This tutorial follows one nanobody (VHH) as it is edited against CorA, a magnesium and cobalt transport protein from Verrucomicrobiota; the chain shown may be only one domain of it.

Target sequence: MIRSLAFTTQGRLHTENVETFLMPTLLSDTNLFLWIDLENPTPEESKFVLEELFHFHPLSIEDCVKASPSPKVEEFQPKDDDRFASYLFMVIHAVDYNRKDGVFGTNELNFFLGKNFLVTYHEGTLRSVALTEERAIKGTMHIARARSCGAQSSRCHRGQLQTGAG

Starting binder sequence: QVQLVESGGGLVQAGGSLRLSCAASGSVNSSWIYGWYRQAPGKQRDFLAVISGDGSTRYADSVKGRFTISRDNAKNTAYLQMNSLKVEDTAVYYCAAGDTDNYDNFYWGQGTQVTVSS

Predicted structure:
């Protein structure tokens, strides 16, 4: 499933669930911040977002779609084609409650964070991601603030990880 | 209210060139963006190119190096120069325009047919 949220520079929700053929247009507008969430994506959805839309590095894509046993943070520079300046690829293991078995499990959460975009990739439903989307829709979170996500990406992600400890 | 009218479509042989125009009328200004898209029969609409108010551009990989988007703010017109046309470029071509801060009010033309024969 692909879900998307576009935010203004003031952090207000501009558009929810953009048509896929408009995503390149919105990404070209540096006054917008686009969050694309891939929850249990099909191979076709993964290919469209990770390869066709963003052209992320093949190693990042491989680590994203295959189970990764350890968390990681890697910085990638774009090719000389003007698509995106750079991005951080991150893998985090979030703790979440498995309602079916009544026990805590862990889920791999993958992030691709660039100047004006965030792509999240996860299998299964993560409470921390769902809650963050709800807050962003209600206007209670600023994802597009220049001072926060570029320099403070670990704080943003650590806040999301701590919700899983409940 | 804004209206967009595409023109310049037609029949062309593979390897040929066409130039599409998108004339905007109504309450447009130089900060608006223009985009070109296309839809082949039975397929989803595809992004081709966009030009922002500051003149910056973005292209789909399938057309990069062959197609060039441009704009003339005095005429409120965007252009798509299409070179080295292939049979796979056969589609209805659509222009869209709107404010960068309000994609809910993205205006669309009715489309112009481009047919590339081998």
């Amino acid at each position: 499933m692909i879900r998307s949220l576009a935010f203004t520079t003031q952090g207000r929700l501009h558009t929810e669930n953009v048509e896929t053929f408009l995503m390149p247009t919105l990404l070209s507008d540096t006054n917008l911040f686009l969050w694309i969430d891939l929850e249990n994506p099909t191979p076709e959805e993964s290919k469209f977002v990770l390869e066709e839309l963003f052209h992320f590095h093949p190693l990042s894509i491989e680590d994203c779609v295959k189970a990764s046993p350890s968390p990681k943070v890697e910085e990638f520079q774009p090719k000389d084609d003007d698509r995106f300046a750079s991005y951080l690829f991150m893998v985090i293991h979030a703790v979440d409650y498995n309602r079916k078995d009544g026990v805590f499990g862990t889920n791999e959460l993958n992030f691709f964070l660039g100047k004006n975009f965030l792509v999240t990739y996860h299998e299964g439903t993560l409470r921390s991601v769902a809650l963050t989307e709800e807050r962003a829709i209600k206007g209670t979170m600023h994802i597009a603030r220049a001072r926060s996500c570029g320099a403070q990406s670990s704080r943003c992600h650590r806040g999301q990880l701590q919700t899983g400890a409940g | 209210q804004v209206q967009l009218v595409e023109s310049g479509g037609g029949l062309v042989q593979a390897g040929g060139s066409l130039r599409l125009s998108c004339a905007a009328s109504g309450s447009v200004n130089s900060s608006w963006i223009y985009g070109w898209y296309r839809q082949a029969p039975g397929k989803q609409r595809d992004f081709l190119a966009v030009i922002s108010g500051d003149g910056s551009t973005r292209y789909a990989d399938s057309v990069k190096g062959r197609f060039t988007i441009s704009r003339d703010n005095a005429k409120n017109t965007a252009y798509l120069q299409m070179n080295s046309l292939k049979v796979e470029d056969t589609a209805v071509y659509y222009c869209a325009a709107g404010d960068t801060d309000n994609y809910d009010n993205f205006y669309w033309g009715q489309g112009t047919q481009v047919t590339v024969s081998s």

Residues are numbered sequentially along each chain as shown, so the binder's numbers need not match standard antibody schemes. Structures and outcomes alike are computed, not measured: each effect described here rests on how a structure prediction model rates the interface. Whether any of these designs really binds is unknown.

The site on the target is a helix and its surroundings. The helix offers a mostly greasy face, F21, L22, P24, T25, L26 and L27, and ends near S28 and D29. Beside it lie the strand residues T8, H14, T15 and L32, and at one edge sit E52, L53, H55 and the positively charged R83.

In the starting model, the binder's framework covers one end of the helix: Y37 packs on F21 and L22 and hydrogen-bonds to T25, R45 and W108 also rest on F21, and F47 sits on P24. D61 forms a salt bridge with R83. From CDR2, V50 packs on T25 and R58 on P24. From CDR3, T100 meets D29, Y103 packs on H14 and L26, F106 packs on L22 and T25, and the backbones of D101 and Y103 hydrogen-bond to H14.

Each candidate below edits the running best, the highest-rated design so far. Try to answer before reading on.

Problem: The first candidate carries N102E and F106M, both in CDR3. The binder's N102 only grazes the target's H14, while F106 packs on L22 and T25. How does the N102E, F106M variant stack up against the running best on predicted binding?

Solution: Ahead of it, by a plain margin, so both edits are carried forward. In the model, E102 forms a salt bridge with the target's R12, while M106 has no lasting contact. The new pairing of opposite charges may outweigh the lost aromatic packing, though the two edits are not tested apart.

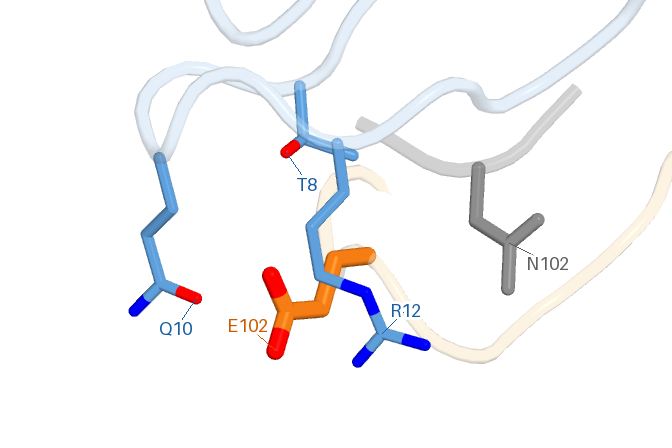
Close-up of N102E with the target's T8, Q10 and R12; the old side chain is gray, the new one orange and the target's residues blue. Only one of the repeated predictions is pictured each time, with dashes for its possible hydrogen bonds; the discussion ignores those that don't recur across predictions.

Problem: The next candidate combines I33S in CDR1 with M106Y in CDR3. The binder's I33 packs on the target's T25; M106 has no lasting contact. Choose one label for I33S plus M106Y, as predicted: beneficial, detrimental, or neutral.

Solution: Detrimental, by a large predicted margin; the running best is unchanged. The model finds no placement it trusts, so there are no new contacts to read. Serine is smaller and more polar than isoleucine, which may weaken the packing near T25, but the share owed to M106Y is unknown.

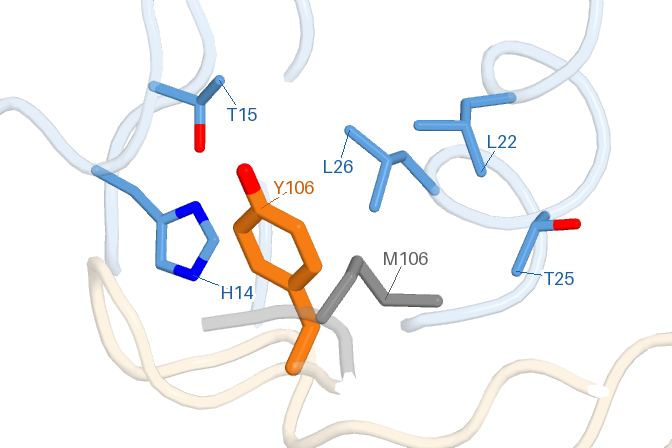
Close-up of M106Y with the target's H14, T15, L22, T25 and L26.

Problem: Four edits arrive together: I33L, D99N, E102P and Y103T. In the running best, I33 packs on the target's T25, D99 lightly touches D29, E102 holds its salt bridge with R12, and Y103 has no steady contact. Indicate whether this set raises, lowers, or preserves predicted binding to the target.

Solution: It lowers it, by a large predicted margin, and none of the four is kept. The model cannot settle the binder on the site. Proline has no charge with which to pair with R12, a likely part of the loss, but four simultaneous edits leave the blame unassigned.

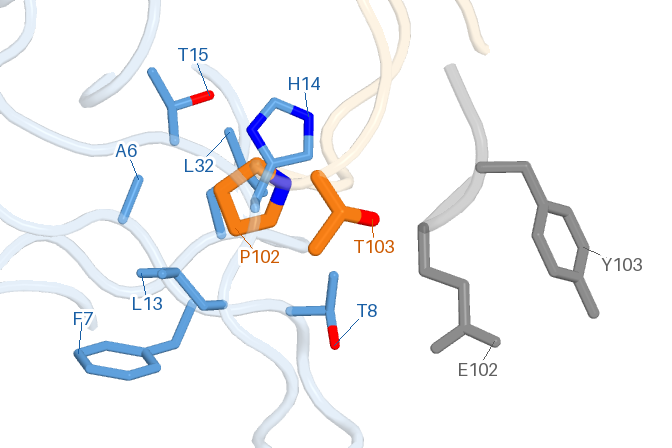
Close-up of E102P and Y103T with the target's A6, F7, T8, L13, H14, T15 and L32.

Problem: I am working through a panel of designs and would really appreciate your view: do S52D, in CDR2, and D104L, in CDR3, make the binder stick better to the target in the model? The binder's S52 lightly touches the target's S28, and D104 has no steady contact.

Solution: No, predicted binding becomes much worse, and the running best stands. Confidence in the docked arrangement collapses. Neither old residue is doing much at the interface, so the contacts do not explain a drop this large.

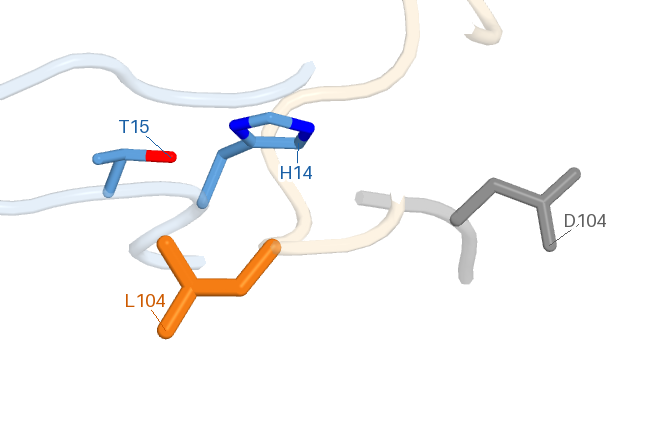
Close-up of D104L with the target's H14 and T15.

Problem: Now V50A in CDR2 joins T100K in CDR3. The binder's V50 packs on the target's T25, and T100 packs on D29. How does the V50A, T100K variant stack up against the running best on predicted binding?

Solution: Far behind it, so neither edit is carried forward. No dependable pose emerges. Alanine offers less nonpolar surface than valine for T25, which may contribute. The lysine is harder to read: its positive charge might be expected to suit D29, yet the pair as a whole fails in the prediction.

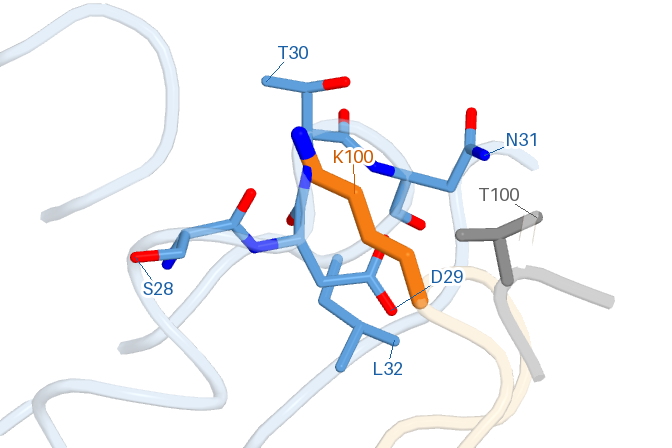
Close-up of T100K with the target's S28, D29, T30, N31 and L32.

Problem: This candidate holds I33L, S52I, Y59V and E102F. The binder's I33 packs on the target's T25, S52 skims S28, Y59 skims R83, and E102 pairs with R12. Choose one label for the set, as predicted: beneficial, detrimental, or neutral.

Solution: Detrimental, by a wide predicted margin; the running best remains. Again the model offers no reliable placement. Phenylalanine cannot replace glutamate's charge opposite R12, which is a reasonable suspect, but the other three edits could matter as much.

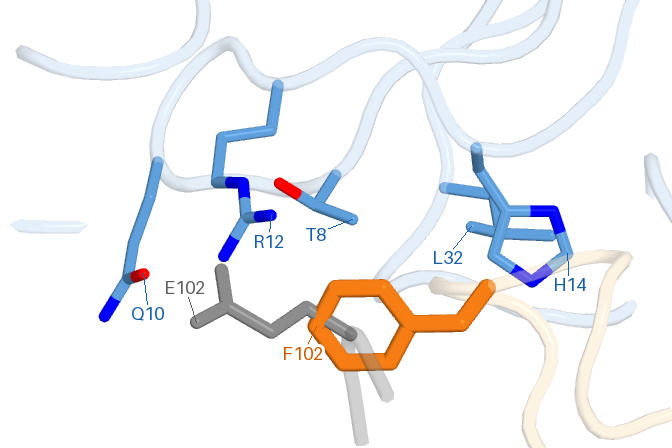
Close-up of E102F with the target's T8, Q10, R12, H14 and L32.

Problem: R58L in CDR2 is paired with T100Q in CDR3. The binder's R58 packs on the target's P24, and its side chain hydrogen-bonds to the backbone of L53. T100 packs on D29. Indicate whether R58L with T100Q raises, lowers, or preserves predicted binding to the target.

Solution: It lowers it, and the predicted loss is large, so the running best is kept. The pose is not trustworthy enough to describe. Leucine is nonpolar and cannot make arginine's hydrogen bond to L53, a likely cost, though the effect of T100Q is not separated out.

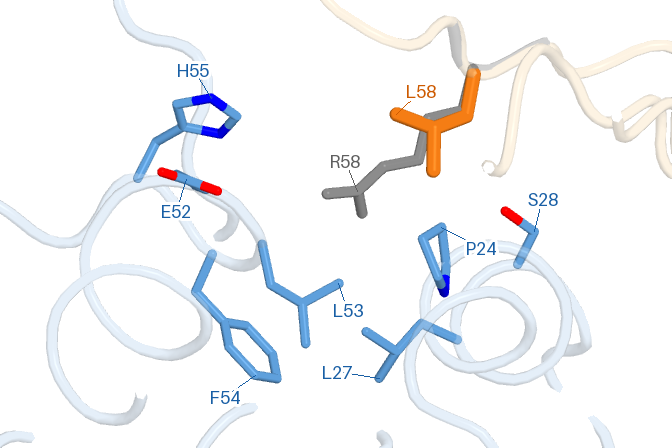
Close-up of R58L with the target's P24, L27, S28, E52, L53, F54 and H55.

Problem: I am still sorting the panel and would value your view: do D101A and M106F, both in CDR3, make the binder stick better to the target in the model? Neither the binder's D101 nor its M106 has a steady target contact in the running best.

Solution: Yes, predicted binding improves plainly, and both edits are carried forward; position 106 is phenylalanine again. A101 now packs on the target's L32, and its backbone hydrogen-bonds to H14 and D29. F106 lightly touches L22 and T25. Elsewhere, I33 moves its packing from T25 to D29, and T100's backbone bonds to H14. A small uncharged residue probably suits L32 better than an aspartate does.

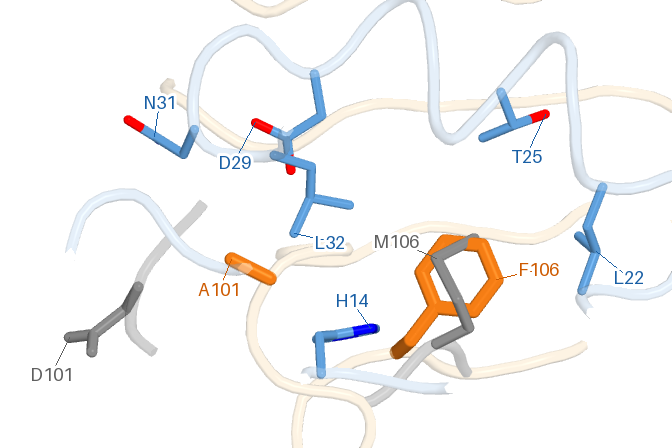
Close-up of D101A and M106F with the target's H14, L22, T25, D29, N31 and L32.

Problem: The next pair is S52L in CDR2 and A101T in CDR3. The binder's S52 brushes the target's S28; A101 packs on L32, with backbone hydrogen bonds to H14 and D29. How does the S52L, A101T variant stack up against the running best on predicted binding?

Solution: Far behind it, and the running best does not change. The model loses its confident pose. Threonine is bulkier and more polar than alanine, so it may fit less well beside L32, but S52L could be equally to blame.

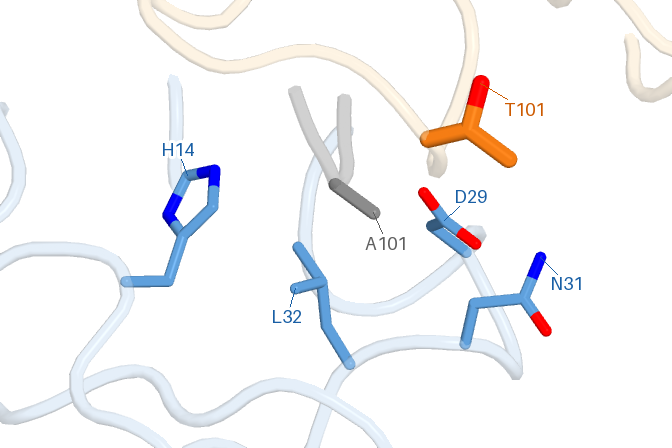
Close-up of A101T with the target's H14, D29, N31 and L32.

Problem: Two CDR3 neighbors change, E102Y and Y103K. The binder's E102 now only grazes the target's H14, while Y103 packs on H14 and T15. Choose one label for E102Y plus Y103K, as predicted: beneficial, detrimental, or neutral.

Solution: Neutral; the prediction is about level, and the running best is retained without these edits. Y102 and K103 both make only light contact with H14. Lysine gives up tyrosine's aromatic packing, yet the rating hardly moves, and the contacts do not show what compensates.

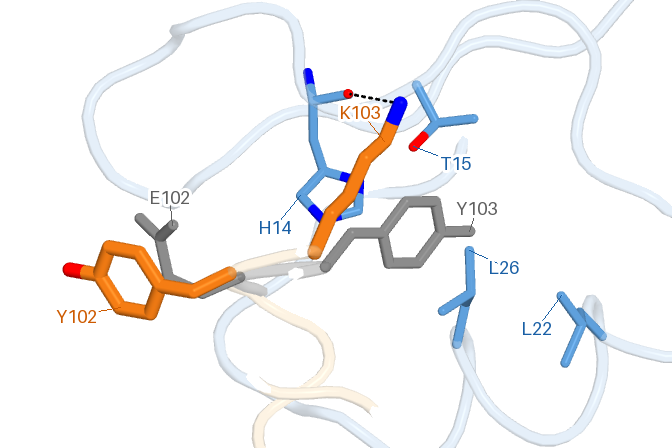
Close-up of E102Y and Y103K with the target's H14, T15, L22 and L26.

Problem: R58V in CDR2 comes with Y103T in CDR3. The binder's R58 packs on the target's P24 and bonds to the backbone of L53; Y103 packs on H14 and T15. Indicate whether the pair raises, lowers, or preserves predicted binding to the target.

Solution: It lowers it, plainly, so the pair is dropped. V58 has no steady target contact, and T103 merely grazes H14, although F106 gains packing on T25. Valine cannot supply arginine's hydrogen bond, and threonine has no aromatic ring; either loss may count.

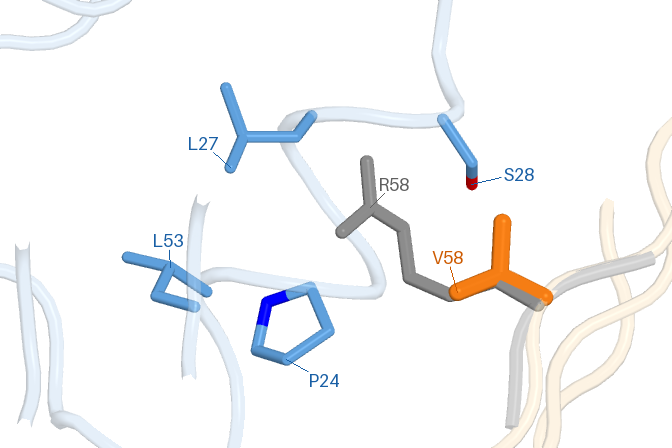
Close-up of R58V with the target's P24, L27, S28 and L53.

Problem: Another one from my panel, and I would welcome your view: do I33P, S52T, G98L and D104S together make the binder stick better to the target in the model? The binder's I33 packs on the target's D29, S52 lightly touches S28, and neither G98 nor D104 has a steady contact.

Solution: Yes, predicted binding improves plainly, and all four edits are carried forward. P33 keeps its packing on D29, T52 packs on S28, L98 packs on H14 and L26, and S104 makes a backbone-to-backbone hydrogen bond with H14. R58 also reaches L53, T100 packs on L32, and D99's backbone bonds to H14, while K64 loses its packing on R83. Leucine's nonpolar side chain, absent in glycine, plausibly helps beside L26, but the gain belongs to the set.

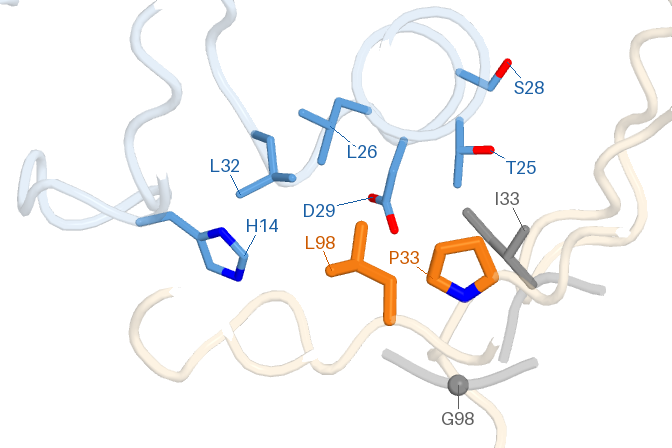
Close-up of I33P and G98L with the target's H14, T25, L26, S28, D29 and L32.

Problem: R58N in CDR2 meets E102D in CDR3. The binder's R58 packs on the target's P24 and L53 and bonds to L53's backbone; E102 hydrogen-bonds to H14 through its own backbone. How does the R58N, E102D variant stack up against the running best on predicted binding?

Solution: Behind it, plainly, so both edits are left out. The pose shifts. N58 only skims P24, H55 and R83, and D102 has no steady contact. P33 and T52 lose their packing, while L98 turns to T25 and D29. Asparagine is shorter than arginine, which may explain its weaker hold at 58.

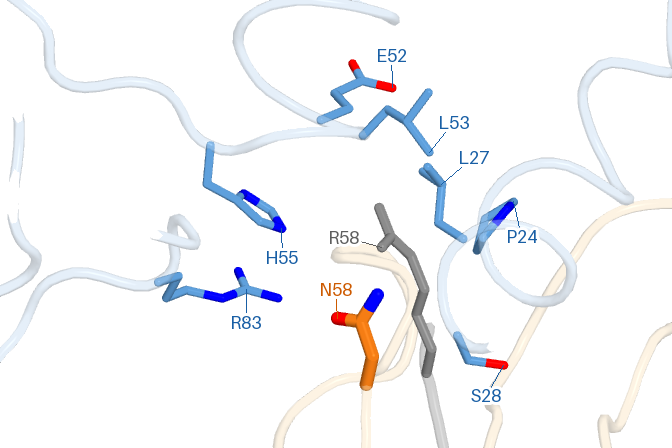
Close-up of R58N with the target's P24, L27, S28, E52, L53, H55 and R83.

Problem: This candidate carries P33I, R58Y, L98V and F106L. The binder's P33 packs on the target's D29; R58 packs on P24 and L53 and bonds to L53's backbone; L98 packs on H14 and L26; F106 packs on L22 and L26. Choose one label for the set, as predicted: beneficial, detrimental, or neutral.

Solution: Detrimental, by a large predicted margin; the running best stays. I33 still packs on D29, and Y58 still packs on P24 and bonds to the backbones of E52 and L53. But V98 only brushes T25, L106 keeps L22 alone, and CDR3 loses backbone bonds to H14 from D99 and E102. The smaller side chains at 98 and 106 probably cover less of the helix.

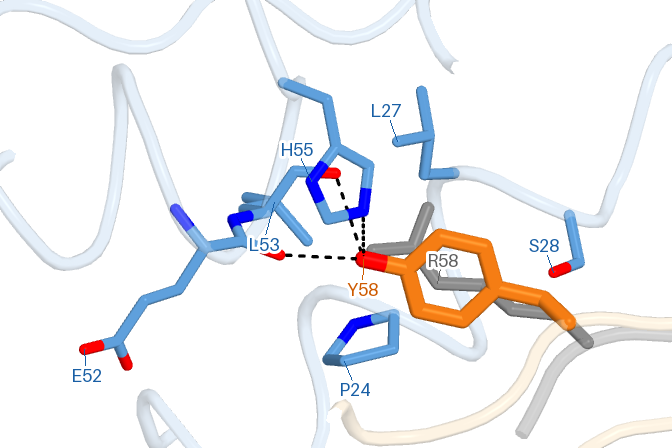
Close-up of R58Y with the target's P24, L27, S28, E52, L53 and H55.

Problem: T52S in CDR2 is combined with L98A in CDR3. The binder's T52 packs on the target's S28, and L98 packs on H14 and L26. Indicate whether T52S with L98A raises, lowers, or preserves predicted binding to the target.

Solution: It lowers it, with a large predicted loss, and the running best is untouched. No pose can be relied on. Both replacements are smaller, and alanine in particular has less nonpolar surface to offer L26, a probable but unisolated cause.

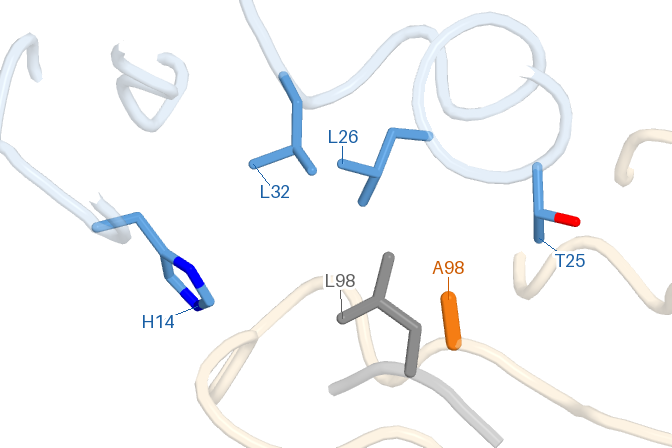
Close-up of L98A with the target's H14, T25, L26 and L32.

Problem: Back to my panel, where your view would help: do Y103L and S104T, both in CDR3, make the binder stick better to the target in the model? The binder's Y103 packs on the target's L13 and H14, and S104 shares a backbone-to-backbone hydrogen bond with H14.

Solution: No, predicted binding gets plainly worse, and the edits are not kept. T104 still bonds to H14 through its backbone, but L103 touches L13 and H14 only lightly. New packing by V50 on S28 and F106 on T25 does not make up the difference. Losing tyrosine's aromatic ring is a likely factor.

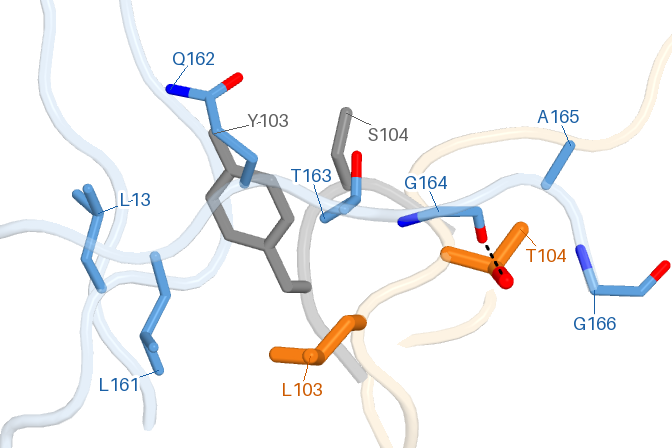
Close-up of Y103L and S104T with the target's L13, L161, Q162, T163, G164, A165 and G166.

Problem: Two prolines enter CDR3, T100P and E102P. The binder's T100 packs on the target's L32, and E102 hydrogen-bonds to H14 through its backbone. How does the T100P, E102P variant stack up against the running best on predicted binding?

Solution: Roughly level, so the running best is kept as it is. P100 still packs on L32, and P102 packs on T8 and R12. Y103 swaps its packing on H14 for a backbone-to-backbone bond with L13, and F106 gains T25. Nonpolar proline can plausibly serve beside L32, and the other gains and losses seem to balance.

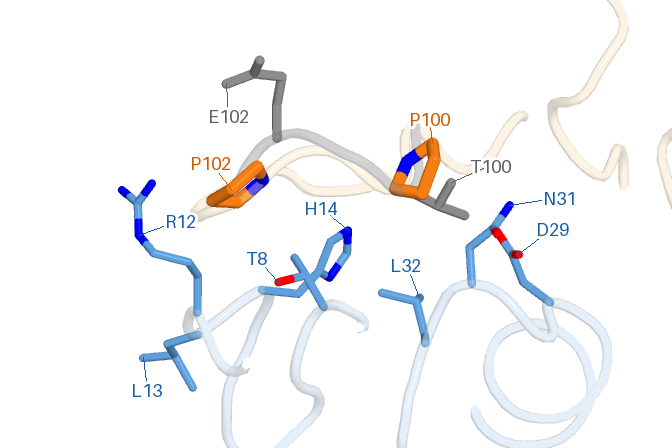
Close-up of T100P and E102P with the target's T8, R12, L13, H14, D29, N31 and L32.

Problem: Here V50L in CDR2 joins L98W, T100Y and Y103G in CDR3. The binder's V50 packs on the target's T25, L98 on H14 and L26, T100 on L32, and Y103 on L13 and H14. Choose one label for the set, as predicted: beneficial, detrimental, or neutral.

Solution: Detrimental, by a large predicted margin, and the running best stands. New contacts are plentiful: L50 packs on T25 and S28, W98 on T25 with a hydrogen bond to D29, and Y100 on D29, N31 and L32. Yet P33 loses D29, T52 loses S28, and R58 leaves P24. The bulkier side chains may disturb a fit that already works; more contacts do not mean a better prediction.

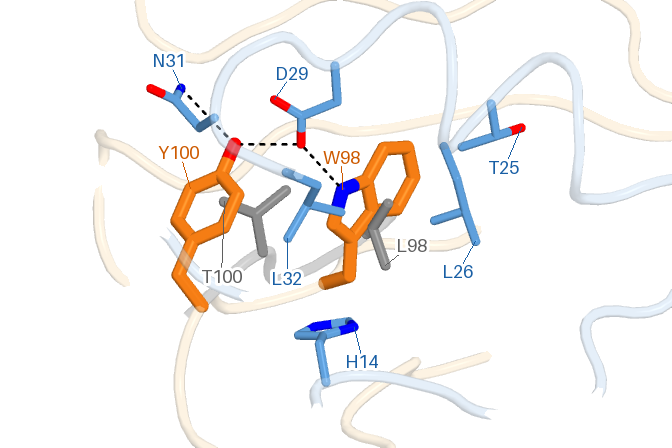
Close-up of L98W and T100Y with the target's H14, T25, L26, D29, N31 and L32.

The overall best is therefore the design that came out of the I33P, S52T, G98L, D104S candidate. Against the start it also carries D101A and N102E, and it is predicted to be far better, with a confidently modelled interface.

Final binder sequence: QVQLVESGGGLVQAGGSLRLSCAASGSVNSSWPYGWYRQAPGKQRDFLAVITGDGSTRYADSVKGRFTISRDNAKNTAYLQMNSLKVEDTAVYYCAALDTAEYSNFYWGQGTQVTVSS

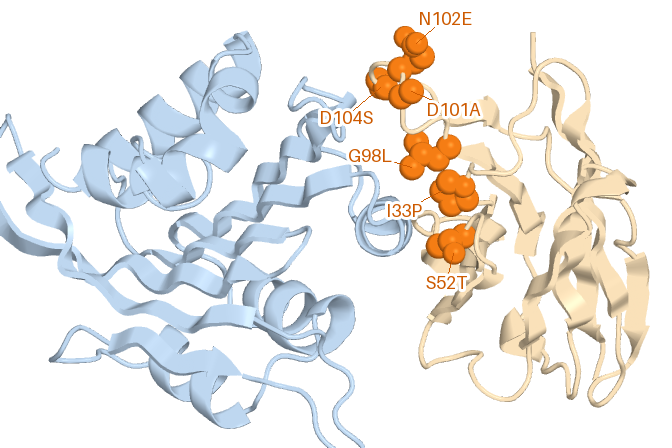
The whole final complex, with the target in pale blue, the binder in pale orange, and the side chains that differ from the start shown as orange spheres.

What does this target want from a binder? Every candidate changes at least two residues, so these lessons are what the predictions favor, not proof about single positions.

The helix wants nonpolar and aromatic cover. In the final model, Y37, F47 and W108 provide it from the framework, with F106 on L22 and L26 and L98 on H14 and L26. At 98, the predictions favor leucine; alanine, valine and tryptophan all appear in losing sets. At 106, phenylalanine looks like a sound choice, though methionine also appears in an improving pair. V50 is best left alone: both alanine and leucine there come with large predicted losses.

The P24 and L53 edge favors arginine at 58, which can pack and hydrogen-bond at once. Leucine, valine, asparagine and tyrosine all sit in losing candidates, and tyrosine does so even while keeping a hydrogen bond. Nearby, D61 gives R83 an opposite charge.

Around S28, D29 and L32, compact residues are favored: P33, T52, T100 and A101. Proline at 100 is tolerated in a level pair, while lysine, glutamine and tyrosine there accompany large losses.

Along H14, backbone hydrogen bonds from D99, E102 and S104 matter in the final model. Position 102 seems forgiving, since tyrosine and proline each appear in a level pair, and its early salt bridge with R12 is absent from the final contacts. Y103 is worth keeping for its packing, but K103 in a level pair leaves doubt.

What to avoid is trimming the nonpolar contacts, replacing R58, or crowding the D29 corner with bulk in the hope that extra contacts alone will help.